# Fitting a nanobody to a mycobacterial STAS domain

A phenylalanine is the lone aromatic residue in a largely helical site on the target, a STAS domain-containing protein from Mycobacteriaceae. Around it lie aliphatic, small polar and acidic side chains. The binder is a nanobody, numbered sequentially along its chain rather than by an antibody scheme. All structures and binding effects described here are computed, and none has been measured.

Target sequence: MAVVSFTGTLDMRTTPQLMHALDAVIAQQPSAVIADLSSVDFMASAGMTVLITADEKCSAQTRFGVVTPDPITSRPMRLIGLHDFVSMFETLDEAVTALGGDDQPEPDQPSSAAPPPEPAPS

Starting nanobody: QVQLQESGGGLVQPGGSLRLSCAASGSIRSILSEGWYRQTPGNQRELVATINSKGKIDYADSLKGRFTISRENAENTVYLQMNSLKPEDTAIYYCKYLVILTTGDLDEYWGQGTQVTVSS

A model of the two together, with the target as the first chain:
Amino acid sequence: MAVVSFTGTLDMRTTPQLMHALDAVIAQQPSAVIADLSSVDFMASAGMTVLITADEKCSAQTRFGVVTPDPITSRPMRLIGLHDFVSMFETLDEAVTALGGDDQPEPDQPSSAAPPPEPAPS
Amino acid sequence: QVQLQESGGGLVQPGGSLRLSCAASGSIRSILSEGWYRQTPGNQRELVATINSKGKIDYADSLKGRFTISRENAENTVYLQMNSLKPEDTAIYYCKYLVILTTGDLDEYWGQGTQVTVSS
């Protein structure tokens, strides 16, 4: 399972960064790919094209989902019916649970907010 | 660039039937959905029916059972079969395509509108 996070404005100028990151993780053929848009504060139609294109590029064995907790991202997607093409979730935990059949979480985020993979309690 | 060609409208008596068609041509990479909408003067355009590339069909509740949307994928053509037409179905009917262009852009395209008149 691979997670790609994006922060800020998702429009024609910024979507190449997201598409390149998604392409890289899709090429590894993970069990699932999650686009985490929880830190996106604006999304133009170019952002929606990237999500659809990523879903189309996923093989039949790779599941794709999008995390859109804020109406700023989720409302435009629902208005055009994108929820029928890609799985949409309010939280990353929901997406991981729904898409992460028998795999282990593999945090692969461009943001600096990713937690350490295994803190050892004593 | 995408062009839509609508046909099949006209004048019909109450209880009659019409079949609208809308063919899309141009620089299309993929069609995500097709739909039919209608509009009367002074009112907002309202949904009639949609069909998406995954085969999901949605109808306006009041039209369910009388209208049927279908498509021909090999010809990029969407149809609306309208049966048991009533005077309140009189409107301009528009087809809509949601597409990804060969450039990768996602865009909506609307037909010019086709008049349907059901005379009482």

That phenylalanine is the target's Phe85, initially touched by the binder's Leu32 in CDR1 and Asn52 and Lys54 in CDR2. The binder's CDR3 reaches the target's Met48, Thr49, Ile52 and Ile80. Each candidate mutates the current lead, the best design so far, and is compared with it.

## 1. S30E + S53Y

Problem: The binder's Ser30 in CDR1 has no lasting target contact, and Ser53 in CDR2 grazes the target's Phe85. What does S30E + S53Y do?

Solution: The modelled interaction stays about the same, so the lead stands. Tyr53 hydrogen-bonds to the target's Asp55 and touches Glu56 and Phe85. However, Glu30 puts like charge near Glu56, and the binder's Lys56 loses its salt bridge to the target's Asp84. Gains and losses may cancel.

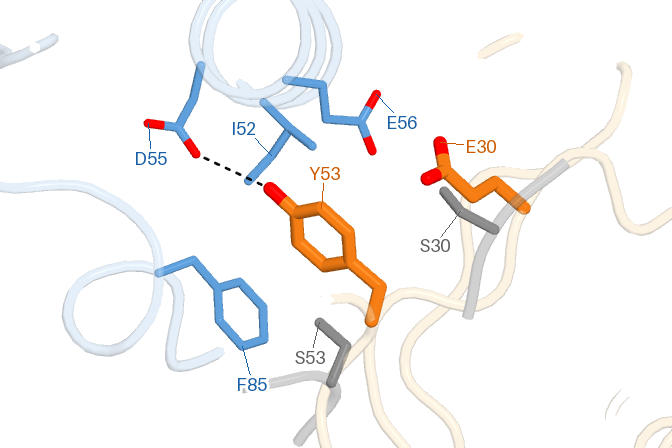
S30E + S53Y near the target's Asp55, Glu56 and Phe85, with old side chains gray, new ones orange and target residues blue. Dashes in these pictures mark polar contacts in a single prediction; the text goes by what most predictions agree on, which may be fewer bonds.

## 2. S30Y

Problem: What happens when S30Y alone puts an aromatic ring at the binder's Ser30, which lacks a steady partner?

Solution: The modelled interaction gets much weaker, and the candidate is dropped. No reliable binding arrangement emerges, so contacts cannot explain the loss.

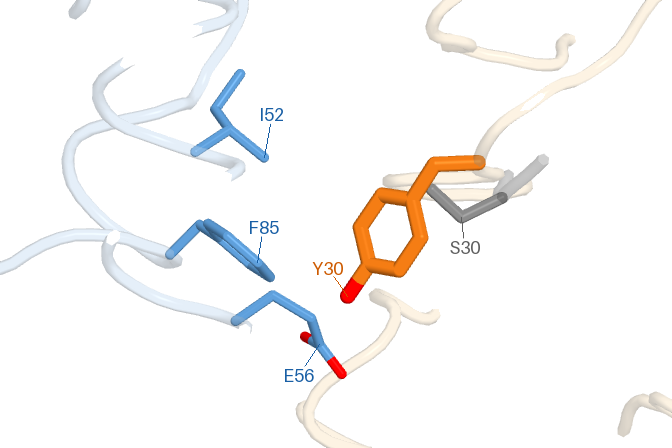
S30Y beside the target's Ile52, Glu56 and Phe85.

## 3. S30K + N52V

Problem: S30K + N52V adds positive charge at the binder's uninvolved Ser30 and replaces Asn52, which rests against the target's Phe85. How does it fare?

Solution: The modelled interaction weakens, and neither mutation is kept. The binder's placement is uncertain, and the two effects cannot be separated.

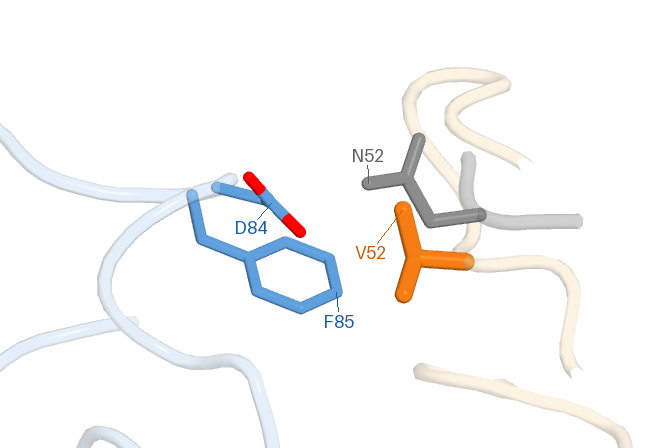
N52V with the target's Asp84 and Phe85.

## 4. G104F

Problem: The binder's Gly104 in CDR3 just brushes the target's Thr49. What follows from G104F?

Solution: A weaker modelled interaction leaves the lead unchanged. The complex has no dependable geometry. Glycine permits backbone angles that other residues resist, and this loop may need that freedom.

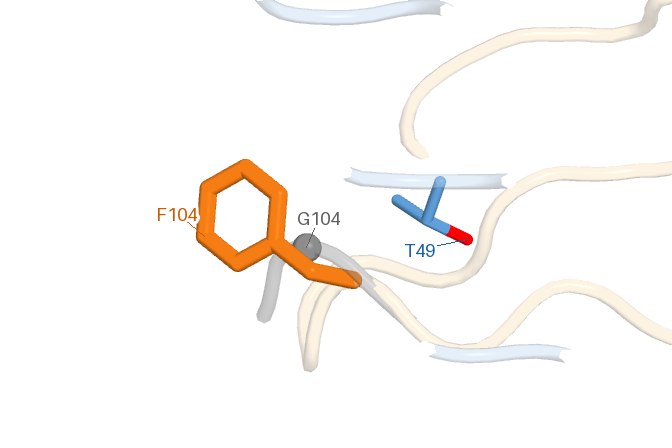
G104F next to the target's Thr49.

## 5. L98W + G104H

Problem: In the binder's CDR3, Leu98 lies against the target's Ile80 and Gly104 skims Thr49. What does L98W + G104H bring?

Solution: The modelled interaction becomes much weaker, and both mutations are discarded. The binder cannot be placed with confidence. Either ring might crowd the interface or distort the loop.

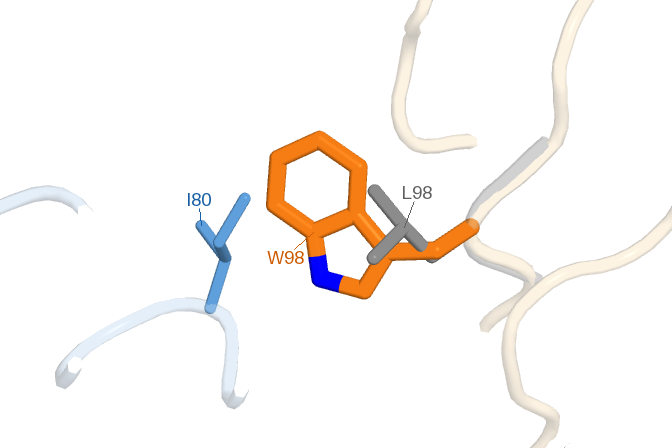
L98W by the target's Ile80, with the variant overlaid on the earlier pose.

## 6. L32Y

Problem: The binder's Leu32 in CDR1 touches the target's Ile52 and Phe85. What is the effect of L32Y?

Solution: The modelled interaction gets stronger, making this the current lead. Tyr32 keeps both contacts, adds the target's Glu56 and Leu82, and hydrogen-bonds to Asp55. Tyrosine probably suits this boundary because its ring covers nonpolar surface while its hydroxyl meets an acid.

The binder also shifts. Its Ser33 and Thr50 reach Phe85 and its Ser53 hydrogen-bonds to Glu56, while its Lys54 leaves Phe85 and its Lys56 loses the salt bridge to Asp84.

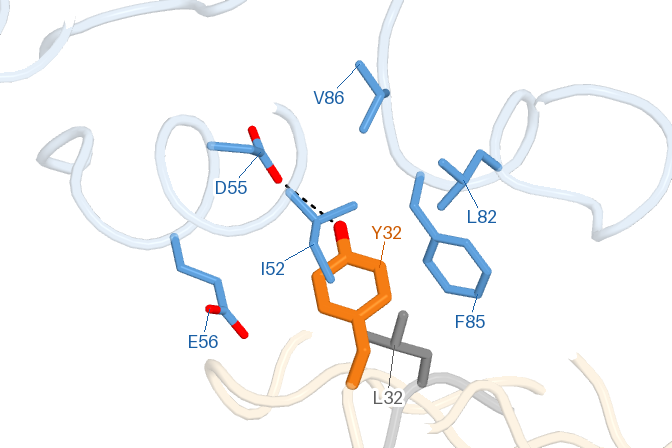
L32Y among the target's Ile52, Asp55, Glu56, Leu82 and Phe85.

## 7. D107L

Problem: The binder's Asp107 in CDR3 makes glancing contact with the target's Ile80. How does the nonpolar replacement D107L perform?

Solution: The modelled interaction is weaker, so Asp107 stays. Leu107 finds no consistent partner. It may simply leave a greasy side chain facing water, where aspartate is better suited.

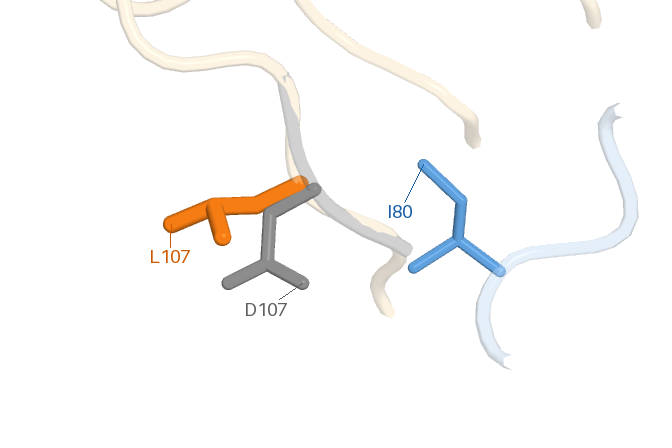
D107L near the target's Ile80.

## 8. D105Y

Problem: The binder's Asp105 in CDR3 sits against the target's Ser45. What does D105Y change?

Solution: The modelled interaction weakens sharply, and the lead holds. Tyr105 only grazes Ser45, suggesting that a short polar side chain fits here better than a large ring.

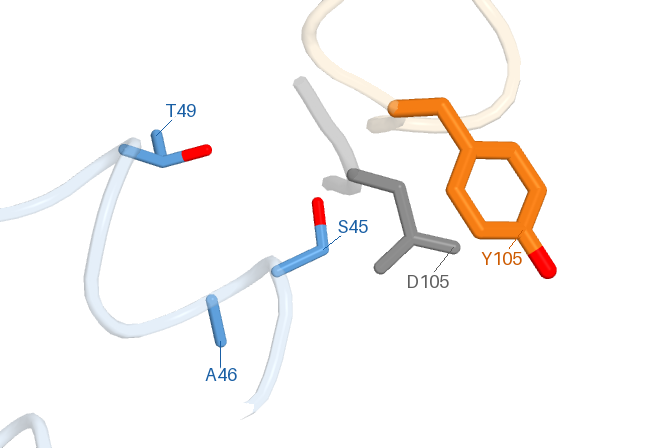
D105Y with the target's Ser45, Ala46 and Thr49.

## 9. L106I + E108D

Problem: In the binder's CDR3, Leu106 contacts the target's Met48, Ile52, Ile80 and Leu82, and its backbone hydrogen-bonds to Ser45. Glu108 touches Ile80. What comes of L106I + E108D?

Solution: A stronger modelled interaction carries both mutations into the current lead. Ile106 loses Leu82 but retains its other partners and adds a backbone hydrogen bond to Thr49. Asp108 still touches Ile80. The loop may sit more snugly, though neither mutation can be credited alone.

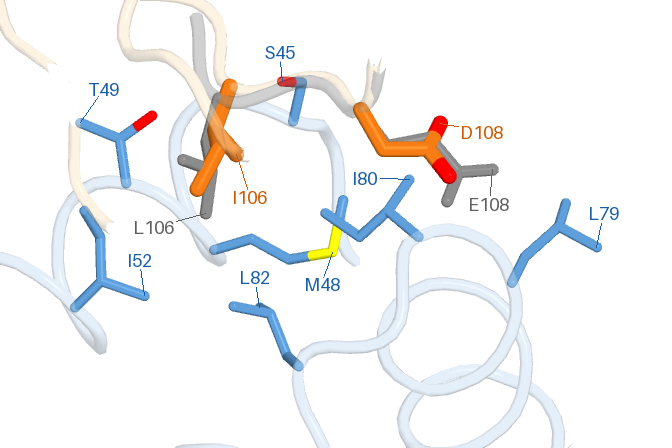
L106I + E108D near the target's Ser45, Met48, Thr49, Ile52 and Ile80, with the old binder overlaid on the new pose.

## 10. Y32L + L101T

Problem: The binder's Tyr32 touches the target's Ile52, Glu56, Leu82 and Phe85 and hydrogen-bonds to Asp55. Leu101 in CDR3 has no regular partner. What does Y32L + L101T do?

Solution: The modelled interaction gets far weaker, and the candidate is set aside. Leu32 reaches only Ile52 and Phe85, and Thr101 stays uninvolved. The binder shifts, regaining a hydrogen bond from its Arg29 to the target's Thr53 but losing CDR2 contacts with Asp55, Glu56 and Phe85. Removing tyrosine is the likelier cause.

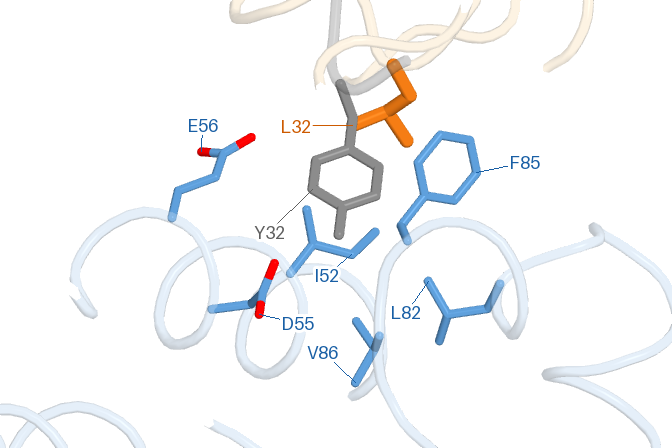
Y32L facing the target's Ile52, Asp55, Glu56, Leu82 and Phe85.

## 11. S33E

Problem: The binder's Ser33 in CDR1 nestles against the target's Phe85. What results from S33E?

Solution: Much weaker modelled interaction follows, so serine remains. No trustworthy arrangement is found. A longer, charged side chain plausibly fits poorly against the ring, and the neighbouring target residue Asp84 could repel it.

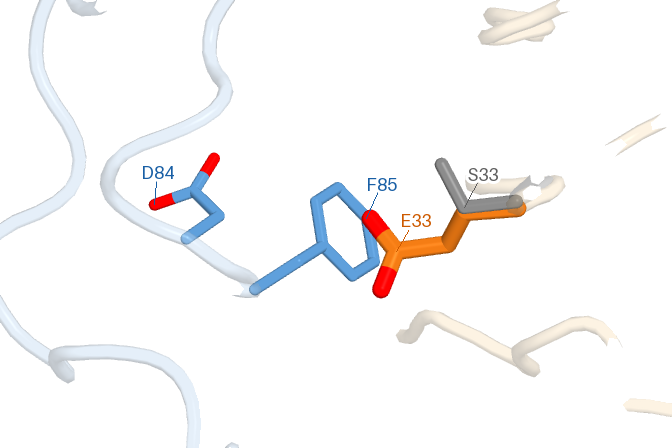
S33E by the target's Asp84 and Phe85, with the variant overlaid on the earlier pose.

## 12. Y32L + I106L

Problem: The binder's Tyr32 spans the target from Asp55 to Phe85. Ile106 touches Met48, Ile52 and Ile80, with backbone hydrogen bonds to Ser45 and Thr49. How does the double reversal Y32L + I106L compare?

Solution: The modelled interaction is far weaker, and the lead is retained. Leu32 keeps only Ile52 and Phe85, while Leu106 keeps the nonpolar contacts without the hydrogen bonds. In the shifted binder, Lys54 gains a salt bridge to the target's Asp55, but Ser33, Thr50 and Ser53 lose their partners. This suggests that Tyr32 helps position the whole binder.

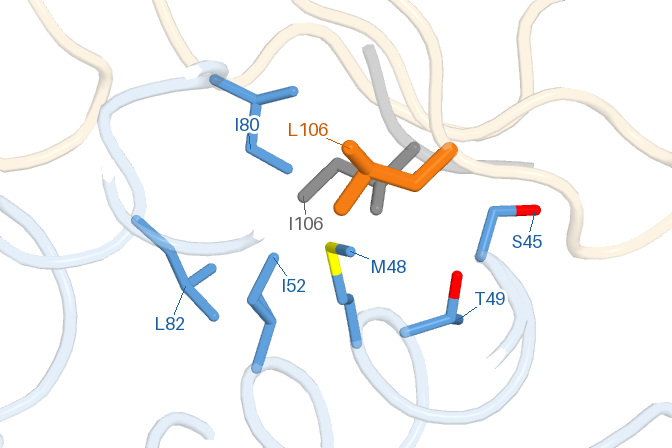
I106L among the target's Ser45, Met48, Thr49, Ile52 and Ile80.

## 13. T50V

Problem: The binder's Thr50 in CDR2 leans on the target's Phe85. What happens when T50V swaps its hydroxyl for a methyl group?

Solution: The modelled interaction weakens greatly, so threonine stays. Val50 still touches Phe85, but the binder moves and its Ile100 loses the target's Ile52. The hydroxyl may help maintain the binder's geometry, although the contacts do not show how.

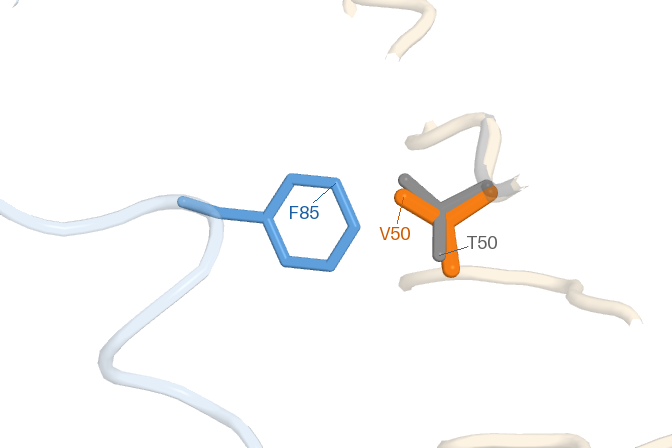
T50V at the target's Phe85, with the old binder overlaid on the new pose.

## 14. I100V + I106L

Problem: In the binder's CDR3, Ile100 touches the target's Thr49 and Ile52. Ile106 meets Met48, Ile52 and Ile80 and hydrogen-bonds through its backbone to Ser45 and Thr49. What does I100V + I106L yield?

Solution: The modelled interaction strengthens, and this becomes the current lead. Val100 touches only Thr49, while Leu106 preserves the contacts and hydrogen bonds of Ile106 and regains Leu82. The smaller valine may let leucine settle in, but their contributions are not isolated. Since I106L also appears in candidate 12, its context evidently matters.

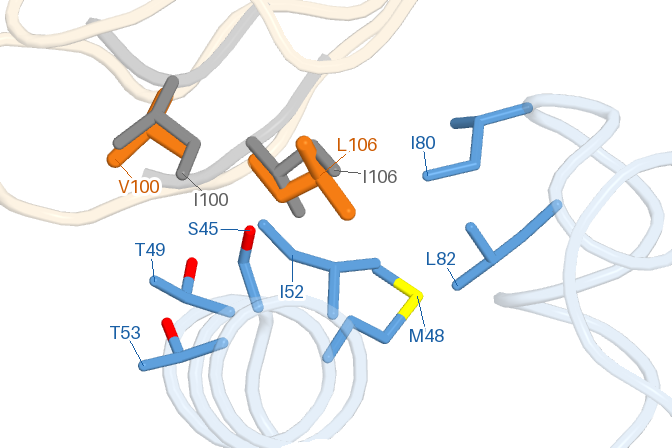
I100V + I106L with the target's Met48, Thr49, Ile52, Ile80 and Leu82.

## 15. T50I

Problem: The binder's Thr50 still rests against the target's Phe85. How does the larger, nonpolar T50I do?

Solution: The modelled interaction gets weaker, and the mutation is dropped. Ile50 touches both Phe85 and the target's Asp84, so extra contact alone is not enough. As with valine, the missing hydroxyl may matter.

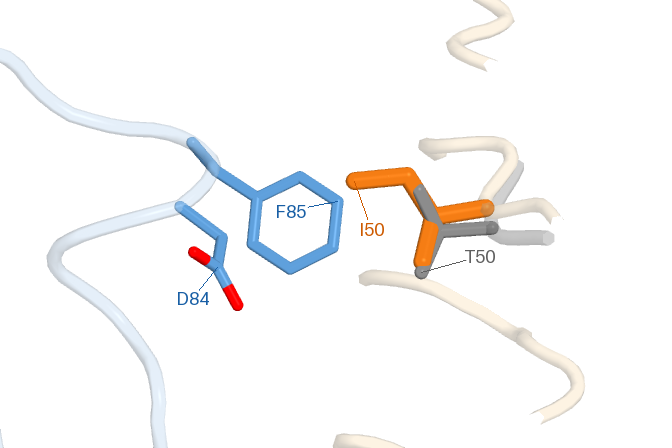
T50I beside the target's Asp84 and Phe85.

## 16. Y32L + D107P

Problem: The binder's Tyr32 links the target's Asp55 and Glu56 with Ile52, Leu82 and Phe85, while Asp107 brushes Ile80. What is the outcome of Y32L + D107P?

Solution: The lead stands, as the modelled interaction becomes much weaker. The binder's position is unresolved. Losing tyrosine could suffice, and proline might also strain CDR3.

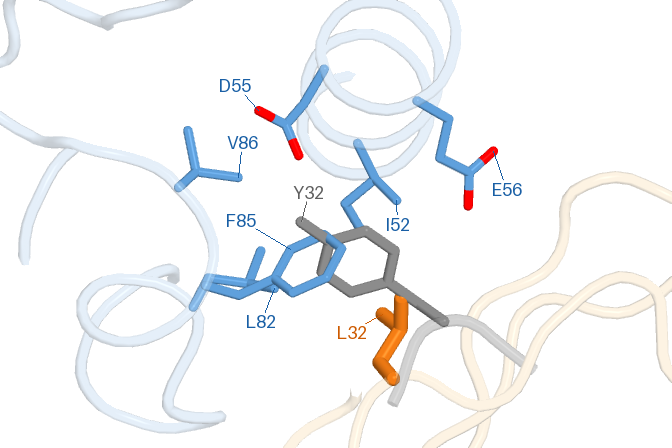
Y32L shown with the target's Ile52, Asp55, Glu56, Leu82 and Phe85.

## 17. Y32L + S53Y

Problem: The binder's Tyr32 hydrogen-bonds to the target's Asp55 amid its ring contacts, and Ser53 touches and hydrogen-bonds to Glu56. What happens when Y32L + S53Y moves the tyrosine from CDR1 to CDR2?

Solution: The modelled interaction gets far weaker, and neither mutation is adopted. No convincing complex forms. Although Tyr53 reaches Asp55 in candidate 1, it apparently cannot stand in for Tyr32.

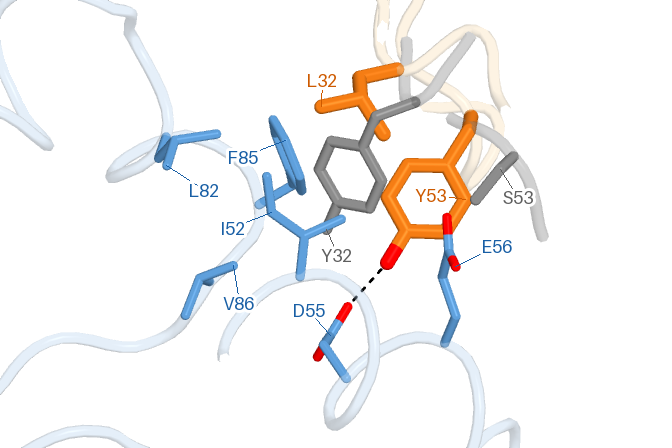
Y32L + S53Y near the target's Ile52, Asp55, Glu56 and Phe85.

## 18. D107I + D108W

Problem: The binder's Asp107 skims the target's Ile80, and Asp108 lies against it. What does D107I + D108W do?

Solution: A much weaker modelled interaction leaves the lead in place. The binding geometry is uncertain. Replacing two acids with bulky nonpolar residues may disrupt the loop, though either mutation could be responsible.

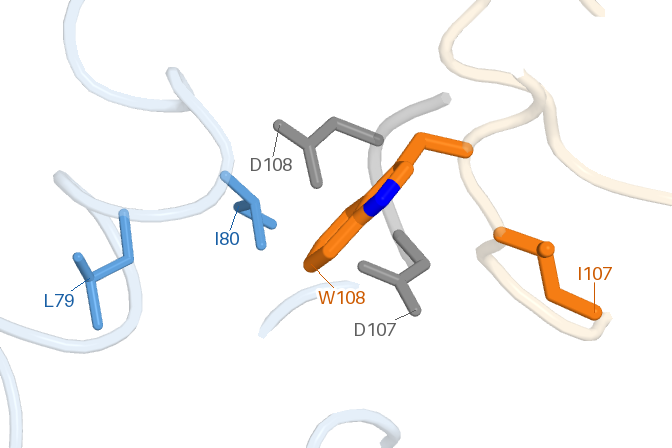
D107I + D108W by the target's Leu79 and Ile80.

## What the predictions favor

The best design is candidate 14, which differs from the start by L32Y + I100V + E108D. Its modelled interaction is much stronger than the starting nanobody's, and its interface is predicted with confidence.

Final nanobody: QVQLQESGGGLVQPGGSLRLSCAASGSIRSIYSEGWYRQTPGNQRELVATINSKGKIDYADSLKGRFTISRENAENTVYLQMNSLKPEDTAIYYCKYLVVLTTGDLDDYWGQGTQVTVSS

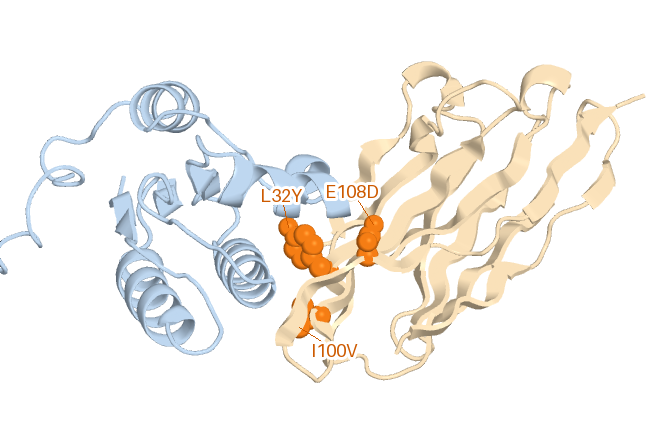
The final complex, with the target pale blue, the binder pale orange and side chains that differ from the start as orange spheres.

Most clearly, the predictions favor tyrosine at binder position 32, with its ring against the target's Ile52, Leu82 and Phe85 and a hydrogen bond to Asp55. Around Phe85, they favor the binder's small polar Ser33 and Thr50, accompanied by Asn52. The binder's Ser53 hydrogen-bonds to the target's Glu56, and Lys54 to the backbone of the target's Asp55 and Cys58.

In CDR3, the favored arrangement puts leucine or isoleucine at 106 against the target's Met48, Ile52 and Ile80, with backbone hydrogen bonds to Ser45 and Thr49. The binder's Leu98 and Val100 add aliphatic contacts, Gly104 stays flexible, and aspartates occupy 105, 107 and 108.

The predictions disfavor removing Tyr32, placing glutamate at binder position 33, making 50 or 107 nonpolar, and adding aromatic bulk at 30, 104 or 105. Tryptophan at 98 or 108 also looks unpromising, though each is tried only alongside another mutation.